Engineer: Which surface does the binder cover? The target is an FAD-binding domain-containing protein from Agrococcus, possibly just one domain of it, and the binder is a 65-residue minibinder.

Target sequence: MHAIVSGAGVAGLALAGRLALDGWSVDVLERAPAPRRAGYLIDFFGLGFDAADRLGVLPALRERAESYPEVRAVDATGRVRSRLPISVVEQAAGGRYLTILRPQIIEALLAALPDGVRMRWGAQIETVHDEGGRVSALLSSGERLEGDVLVGADGVRSRVRQLAWGPHERFVRPVGDLIAAAWTGDDPELAADLGGRVAMQVELDRQLVVAPLGTTGVTGFAVLRGVAERDARAAVVDMGVLGRRAVRSATEPYLDRVAQTVVEPWVRGRIVLLGDAAGAVSLLAGQGASMAIAGAERLAEELAFARHTTDVSRGLAAFEREWRPVLEREQARGRRLAGAFAPHSRIELEAQRAMWRATAIPGVAHVVARAAGGVAKGG

Starting binder: MTSEEAKEEFFKAKEKALEELEKDLEEMGYSEEEQRKSIEEAKEFFDVLYEILEEFLEYEERRKQ

Structure prediction before any mutation:
């Protein structure tokens, strides 16, 4: 059995690894010429944690994880207004919690790929064809690949979805007129001043998170409502002291609309969508990478019994039937929390501040940490 | 901490936070309508957190069996 997987993100690599362990050969196609370095911090836990453990990548993830003792909520002057001890969160999760840059998850997955996986960097799909018994992809190079399944694991702006389902506008649902910016860069002075801690600032229509990466680097993440992408830097600068400092390292930020994807069906013949291509949860729920790994595991499990063409189609249908409700629940949760992460009005901001005050009470911090550690269930 | 203890701690923290919010909004001079809307927003945030807590507690019980 042969799989063509479009996308070398978390979902695509997790699927490729699982299929290869089950005896599949896999071609993984990635448009980028090499793995990206830009990304953002992820709190990695829940279903994806267990799936990563079964995939055998958990030790590599732990080696690459960051360790922060606390998050400090700061105001426009840079003054600390409240604190959430992350070490308490990590302890409450019983070691089933990591803070890690998304590119580091990808590097760990790449390093763990079995021999049955071929990586094809700089590969773009021009057309896809489903001929009933086989599926094929024509690459921009002129090379033609054939397989038993084609998986669109190529993100919110999936090329496979575009080719086989239609234009992105039909499927991508913006959340709250928000954009997100993410970057990494060298800033030893800011890294030192952060003192090993995450700084977070929430204002009307704005959120900024800045964290040190070792002794010399920093990472920044901003969520901005009502701001055009070209104005993102200025919007962060306008947040005050932290924003003005943080943008110094933001030379090539990743910018995108905060969005969920809604697609029905996820399966067309031997073509299936996975991860953000099928159903992005959103940055606001914090579950994207976890859901990507867990979803990949579910798809591989449904395909593990495939012996011929009708078994593949049945497995793909079972994957959508079983995984769609899980994904939709997380999408709904993300929409309900959007106001807490980029409040639009003073009354929303005061409500968000009340929530943070409750999490600063010792007993409540433990409850929130345990809740965050087990967001989704697989059963 | 037992599931029941975790839920009790959550509700205590929620009630305290809502009480403090109501007091702060009154002191800030918000209208009754604005106060009601802010309290409703805070309750919605807590409802989502509680759903997460319930899922976590159910997951942990299943793992132990």
């Amino acid at each position: 059995m042969h799989a063509i997987v479009s996308g070398a993100g978390v979902a695509g690599l997790a699927l490729a690894g699982r299929l290869a362990l089950d005896g599949w050969s896999v071609d993984v196609l990635e448009r980028a010429p090499a793995p990206r370095r830009a990304g953002y911090l992820i709190d990695f836990f829940g279903l994806g944690f267990d799936a990563a453990d079964r995939l055998g990548v958990l030790p590599a993830l732990r080696e690459r994880a960051e360790s922060y003792p606390e998050v400090r909520a700061v105001d426009a002057t840079g003054r600390v207004r409240s604190r959430l001890p992350i070490s308490v969160v990590e302890q409450a999760a019983g070691g089933r919690y990591l803070t890690i840059l998304r590119p580091q998850i990808i590097e760990a997955l790449l390093a763990a790929l079995p021999d049955g996986v071929r990586m094809r960097w700089g590969a773009q799909i021009e057309t896809v064809h489903d001929e009933g018994g086989r599926v094929s992809a024509l690459l921009s190079s002129g090379e033609r690949l054939e397989g038993d399944v084609l998986v669109g694991a190529d993100g919110v702006r999936s090329r496979v979805r575009q080719l086989a389902w239609g234009p992105h506008e039909r499927f991508v649902r913006p959340v709250g007129d928000l954009i997100a910016a993410a970057w990494t860069g060298d800033d030893p002075e800011l890294a030192a001043d952060l003192g090993g801690r995450v700084a977070m600032q929430v204002e009307l229509d704005r959120q900024l998170v800045v964290a040190p990466l070792g002794t010399t680097g920093v990472t920044g993440f901003a969520v901005l409502r009502g701001v055009a992408e070209r104005d993102a830097r200025a919007a962060v600068v306008d947040m005050g002291v932290l924003g003005r400092r943080a943008v110094r390292s933001a030379t090539e930020p990743y910018l995108d609309r905060v969005a969920q994807t809604v697609v029905e069906p996820w399966v067309r013949g031997r073509i299936v969508l996975l991860g953000d291509a099928a159903g992005a949860v959103s940055l606001l729920a914090g579950q994207g990478a976890s859901m990507a790994i867990a979803g990949a595991e579910r798809l591989a499990e449904e395909l593990a019994f495939a012996r011929h063409t009708t078994d593949v189609s049945r497995g793909l249908a079972a994957f959508e039937r079983e995984w769609r409700p899980v994904l939709e629940r997380e999408q709904a949760r993300g929409r309900r929390l959007a106001g807490a992460f980029a409040p639009h009005s003073r009354i929303e901001l005061e409500a968000q501040r009340a929530m943070w005050r409750a999490t600063a009470i010792p007993g409540v911090a433990h409850v929130v940490a345990r809740a965050a550690g087990g967001v989704a269930k697989g059963g | 901490m037992t599931s029941e203890e975790a839920k009790e701690e959550f509700f205590k923290a929620k009630e305290k936070a809502l009480e403090e919010l109501e007091k702060d909004l009154e002191e800030m001079g918000y209208s009754e309508e604005e106060q009601r809307k802010s309290i409703e927003e805070a309750k919605e945030f807590f409802d989502v957190l509680y759903e997460i807590l319930e899922e976590f507690l159910e997951y942990e019980e299943r793992r132990k069996q």

Analyst: Its two helices cover a mostly helical patch near the end of the target sequence. There the target offers nonpolar I347, A351, M355 and V367, along with charged R333, R336, E350 and R357. All structures and binding effects here come from computational prediction, not laboratory measurement. Each mutant is compared with its parent, the best design so far.

Engineer: Would K37L tighten or loosen the grip on the target?

Analyst: Tighten it, by prediction, so this mutant becomes the parent. Position 37, in the binder's second helix, rests against target I347 before and after. Leucine probably makes a better neighbour for that nonpolar side chain than charged lysine does. The gain comes even though binder F10 loses touch with target V367.

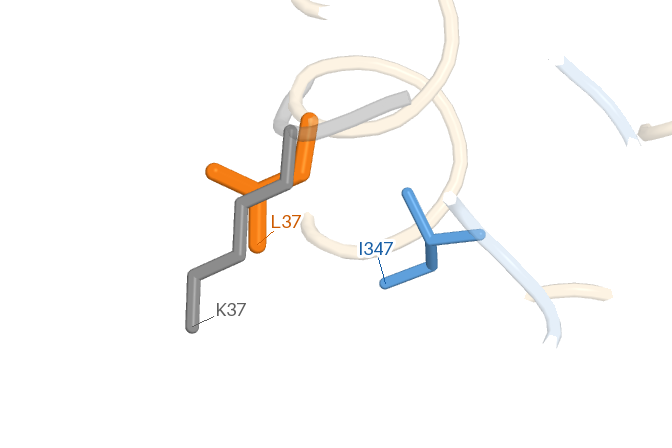
K37L beside target I347, with the old side chain in gray, the new one in orange and the target in blue. These views use one predicted model apiece and draw its polar contacts as dashes; the discussion ignores those that don't recur across predictions.

Engineer: Tag the mutant carrying F45R and R63D: better, worse or tie?

Analyst: Worse, as modelled, and the parent stays. In the second helix, F45 lies against target L337, G339, A340, A351, Q352 and M355. Arginine keeps only M355 and a hydrogen bond to Q352. Near the binder's end, D63 turns a like-charge pairing with target R96 into a salt bridge, but sits close to the target's negative D50. Putting a charge in the ring's largely nonpolar seat is the likely cost, though the edits aren't separated.

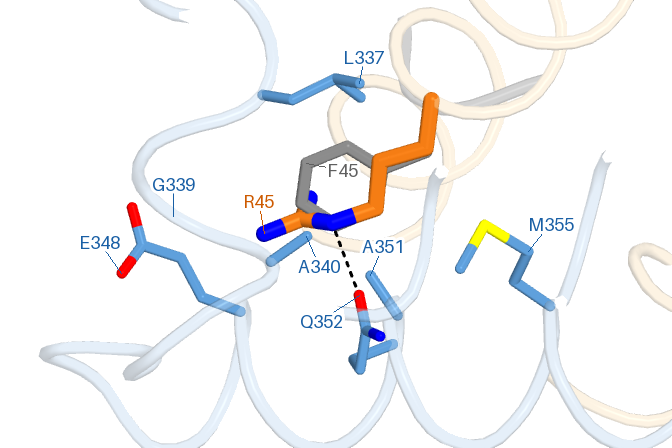
F45R with target L337, A340, A351, Q352 and M355.

Engineer: Is F10L with D24E neutral as far as binding goes?

Analyst: No, it's predicted to be very detrimental. Both are in the first helix, where the parent's F10 touches target V364 and its D24 forms a salt bridge with target R357. The mutant can't be placed reliably on the target, so there are no new contacts to explain the loss or show which edit matters.

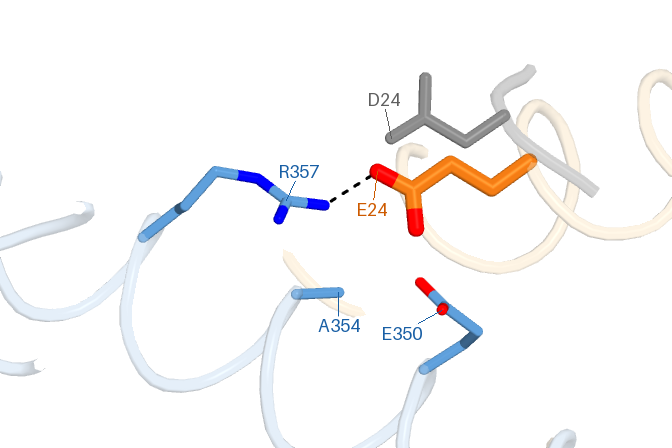
D24E with target E350, A354 and R357.

Engineer: Would you keep F45Y or drop it?

Analyst: Keep it; predicted binding improves, and it joins K37L in the parent. Tyrosine preserves the phenylalanine ring's contacts and adds a hydrogen bond to the backbone of target A340. The site seems to welcome a polar tip as long as the aromatic ring remains.

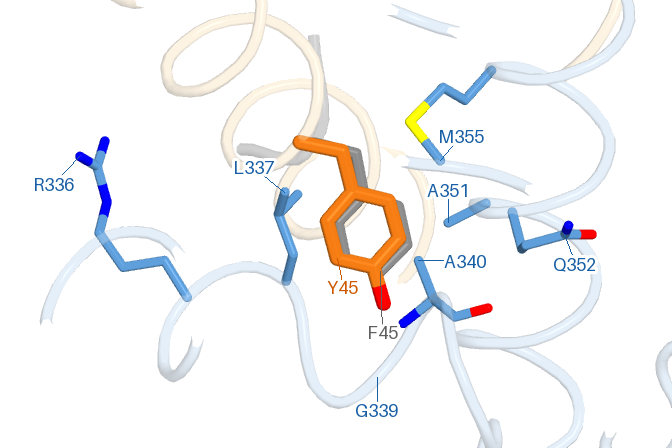
F45Y with target L337, G339, A340, A351, Q352 and M355.

Engineer: Does D47P make the hold firmer or looser?

Analyst: Far looser, the prediction says, so it's discarded. Binder D47 only grazes target R336, yet the mutant has no dependable bound arrangement. Proline lacks the backbone hydrogen that a helix needs, so it may distort the second helix, which carries much of the interface.

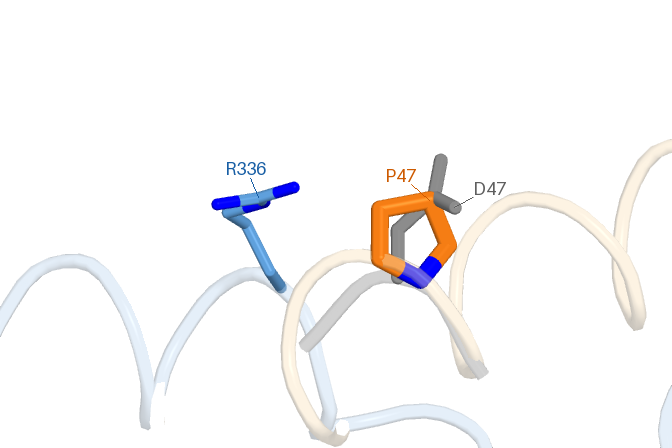
D47P with target R336.

Engineer: Better, worse or tie for L49N with E51D?

Analyst: Far worse in the model, and neither is kept. In the second helix, L49 meets target M355, V367 and V368, and asparagine loses V368. Binder E51 forms salt bridges with target R333 and R336, while the shorter aspartate reaches only R336. Binder Y45 also slips off target L337 and G339. A polar amide on a greasy patch and the reduced reach of the acid could both contribute.

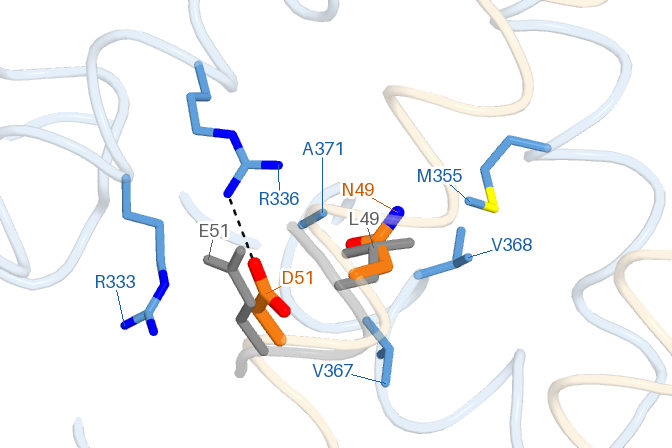
L49N and E51D with target R333, R336, M355, V367 and V368.

Engineer: Is S38N a neutral change?

Analyst: No, computed binding suffers greatly, so serine stays. S38, in the second helix, nestles against target I347 and hydrogen-bonds to its backbone. With asparagine, no trustworthy placement emerges. My inference is that the larger side chain can't fit where serine makes that bond.

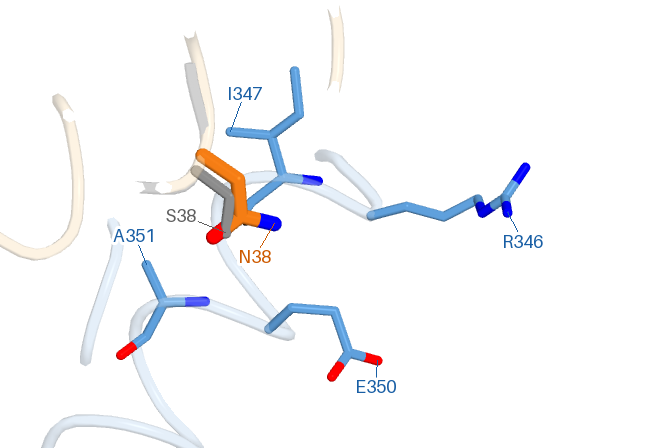
S38N with target R346, I347, E350 and A351.

Engineer: Keep or drop L25E with I52K?

Analyst: Drop it; expected binding falls sharply. L25, in the first helix, leans on target E350, and I52, in the second, on target R333 and V367. The mutant's position is too uncertain to read contacts from. Each edit could bring like charges together, glutamate by E350 and lysine by R333, but neither can be blamed alone.

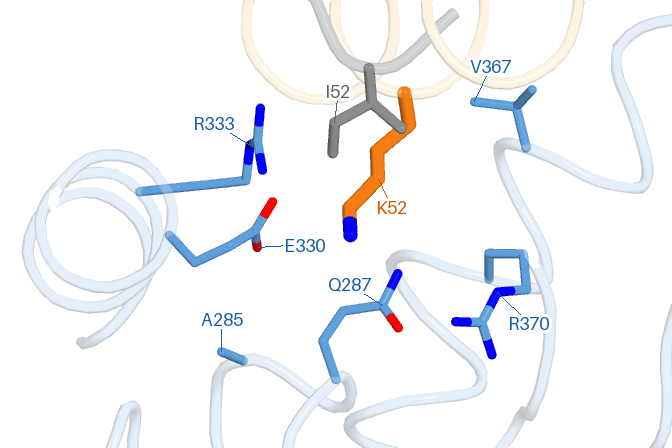
I52K with target E330, R333, V367 and R370.

Engineer: Would Y30F with I52W tighten or loosen the grip?

Analyst: Tighten it, as computed, and both pass into the parent. In the binder's loop, Y30 touches target R346, while phenylalanine also reaches I347 and E350. At binder position 52, tryptophan keeps target R333, gives up V367, adds A285, L337 and R370, and hydrogen-bonds to E330. Elsewhere, binder E20 gains a salt bridge with target R357, and binder F10 leaves target V364. Broader packing at either edited site could explain the gain.

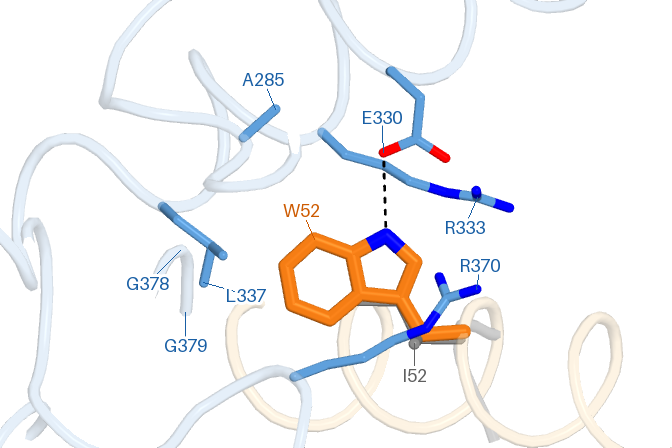
I52W with target A285, E330, R333, L337 and R370.

Engineer: How would you tag E9A: better, worse or tie?

Analyst: A predicted tie, so the parent is unchanged. E9, in the first helix, skims the target loop from P362 to V364, and alanine just brushes target V367. Some contacts shift elsewhere, but this position appears to contribute little.

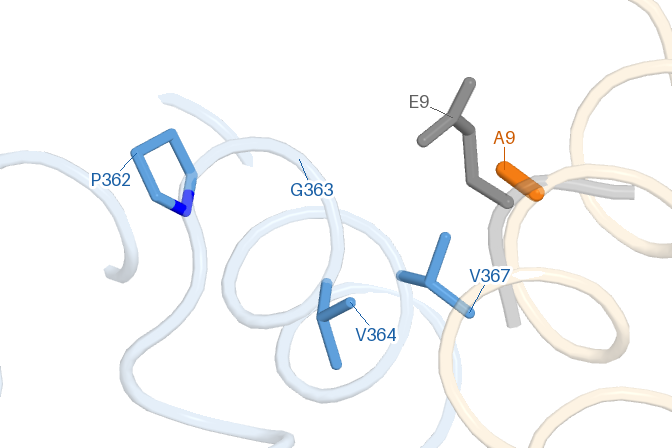
E9A with target P362, G363, V364 and V367.

Engineer: Is M28L neutral for binding?

Analyst: Yes, about neutral in the model, and it isn't carried forward. Either side chain sits against target E350 from the first helix, so leucine seems to supply much the same surface as methionine.

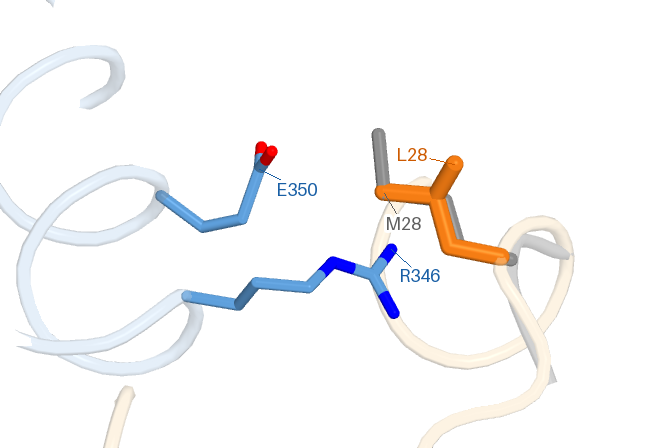
M28L with target R346 and E350.

Engineer: Would you keep E55D or let it go?

Analyst: Either way; predicted binding hardly shifts, and the parent retains E55. Both acids at this second-helix position form a salt bridge with target R333 while lying near the target's negative E330. Shortening the side chain apparently leaves that balance intact.

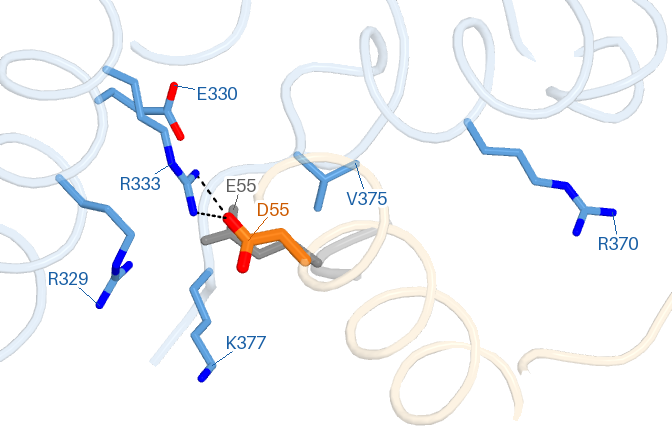
E55D with target E330 and R333.

Engineer: Does E55D together with F56Y strengthen or weaken the hold?

Analyst: Likely neither, by prediction, so the parent stands. Binder D55 has the same charged neighbours as E55. Next along the helix, F56 rests on target H366, whereas tyrosine only skirts target A92, A93 and R370. That H366 contact looks dispensable.

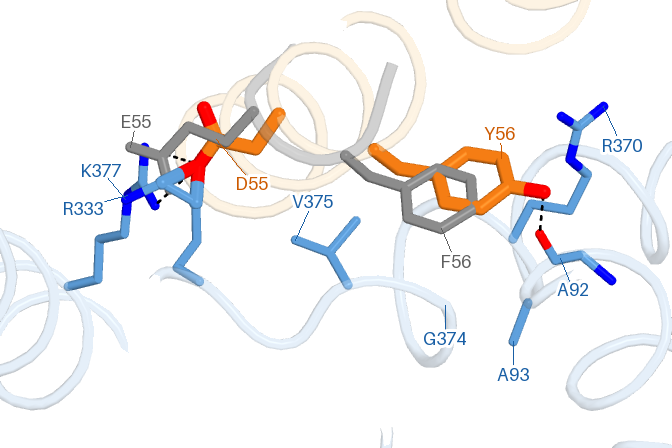
E55D and F56Y with target A92, A93, R333 and R370.

Engineer: Which tag fits L37W with L49Q: better, worse or tie?

Analyst: Worse by a wide margin, as predicted, and both are set aside. Binder W37 still meets target I347, but binder F30 loses its contact there, perhaps through crowding. Binder Q49 keeps target M355 and adds V368, yet brings an amide to nonpolar surroundings. That echoes the L49N mutant, although neither isolates position 49.

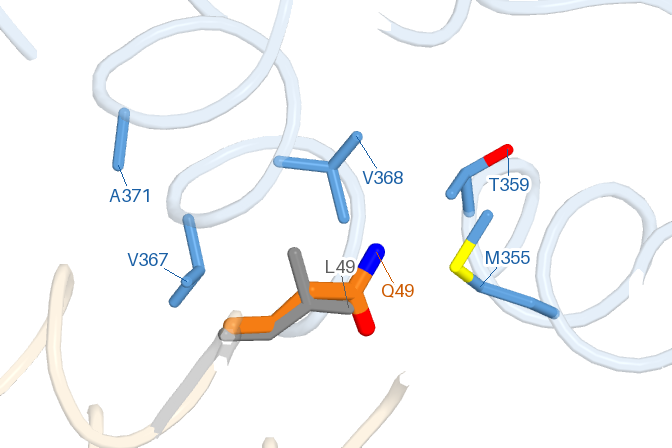
L49Q with target M355, V367 and V368.

Engineer: Is E9A combined with F56Y a neutral change?

Analyst: Yes, roughly neutral as computed, and neither is adopted. Binder A9 lightly touches target V364. Binder Y56 trades target H366 for packing and a hydrogen bond with R370. A new hydrogen bond alone doesn't guarantee a better design.

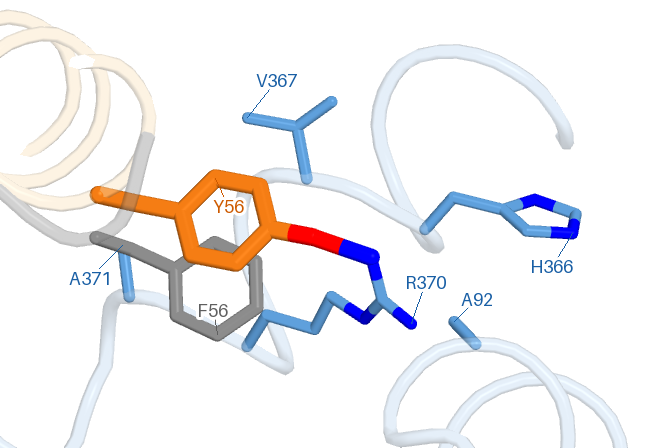
F56Y with target H366, V367, R370 and A371.

Engineer: Which design comes out best overall?

Analyst: The one carrying Y30F, K37L, F45Y and I52W. It's predicted to bind far better than the start, with a confidently modelled interface.

Final binder: MTSEEAKEEFFKAKEKALEELEKDLEEMGFSEEEQRLSIEEAKEYFDVLYEWLEEFLEYEERRKQ

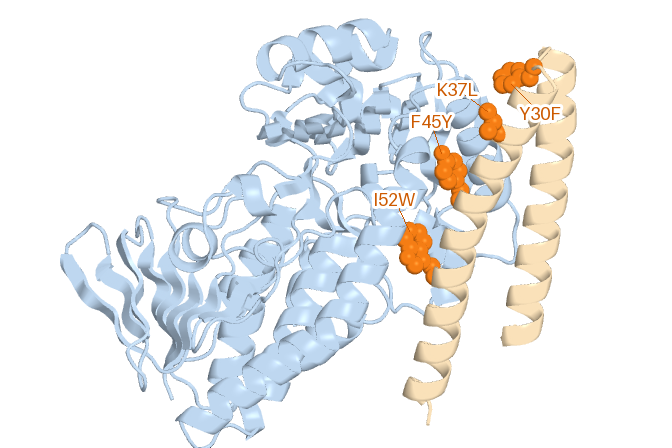
The final complex, with the target in pale blue, the binder in pale orange and the side chains that differ from the start as orange spheres.

Engineer: What does this target want from a binder?

Analyst: The predictions favor an unbroken second helix with nonpolar and aromatic side chains facing the target. The clearest evidence is for leucine at binder position 37, against target I347, and tyrosine at 45, lying between target L337 and M355 and bonding to the A340 backbone. They also favor small serine over asparagine at 38. Phenylalanine at 30 and tryptophan at 52 are favored as a pair.

Less directly, paired edits suggest keeping binder L49 nonpolar against target M355, binder E51 long enough to reach target R333 and R336, and binder F10, D24 and L25 as they are. Binder positions 9, 28, 55 and 56 tolerate the replacements tried. The predictions argue against proline within the second helix and, more tentatively, against positive charge at 45 or 52, negative charge at 25 and polar amides at 49.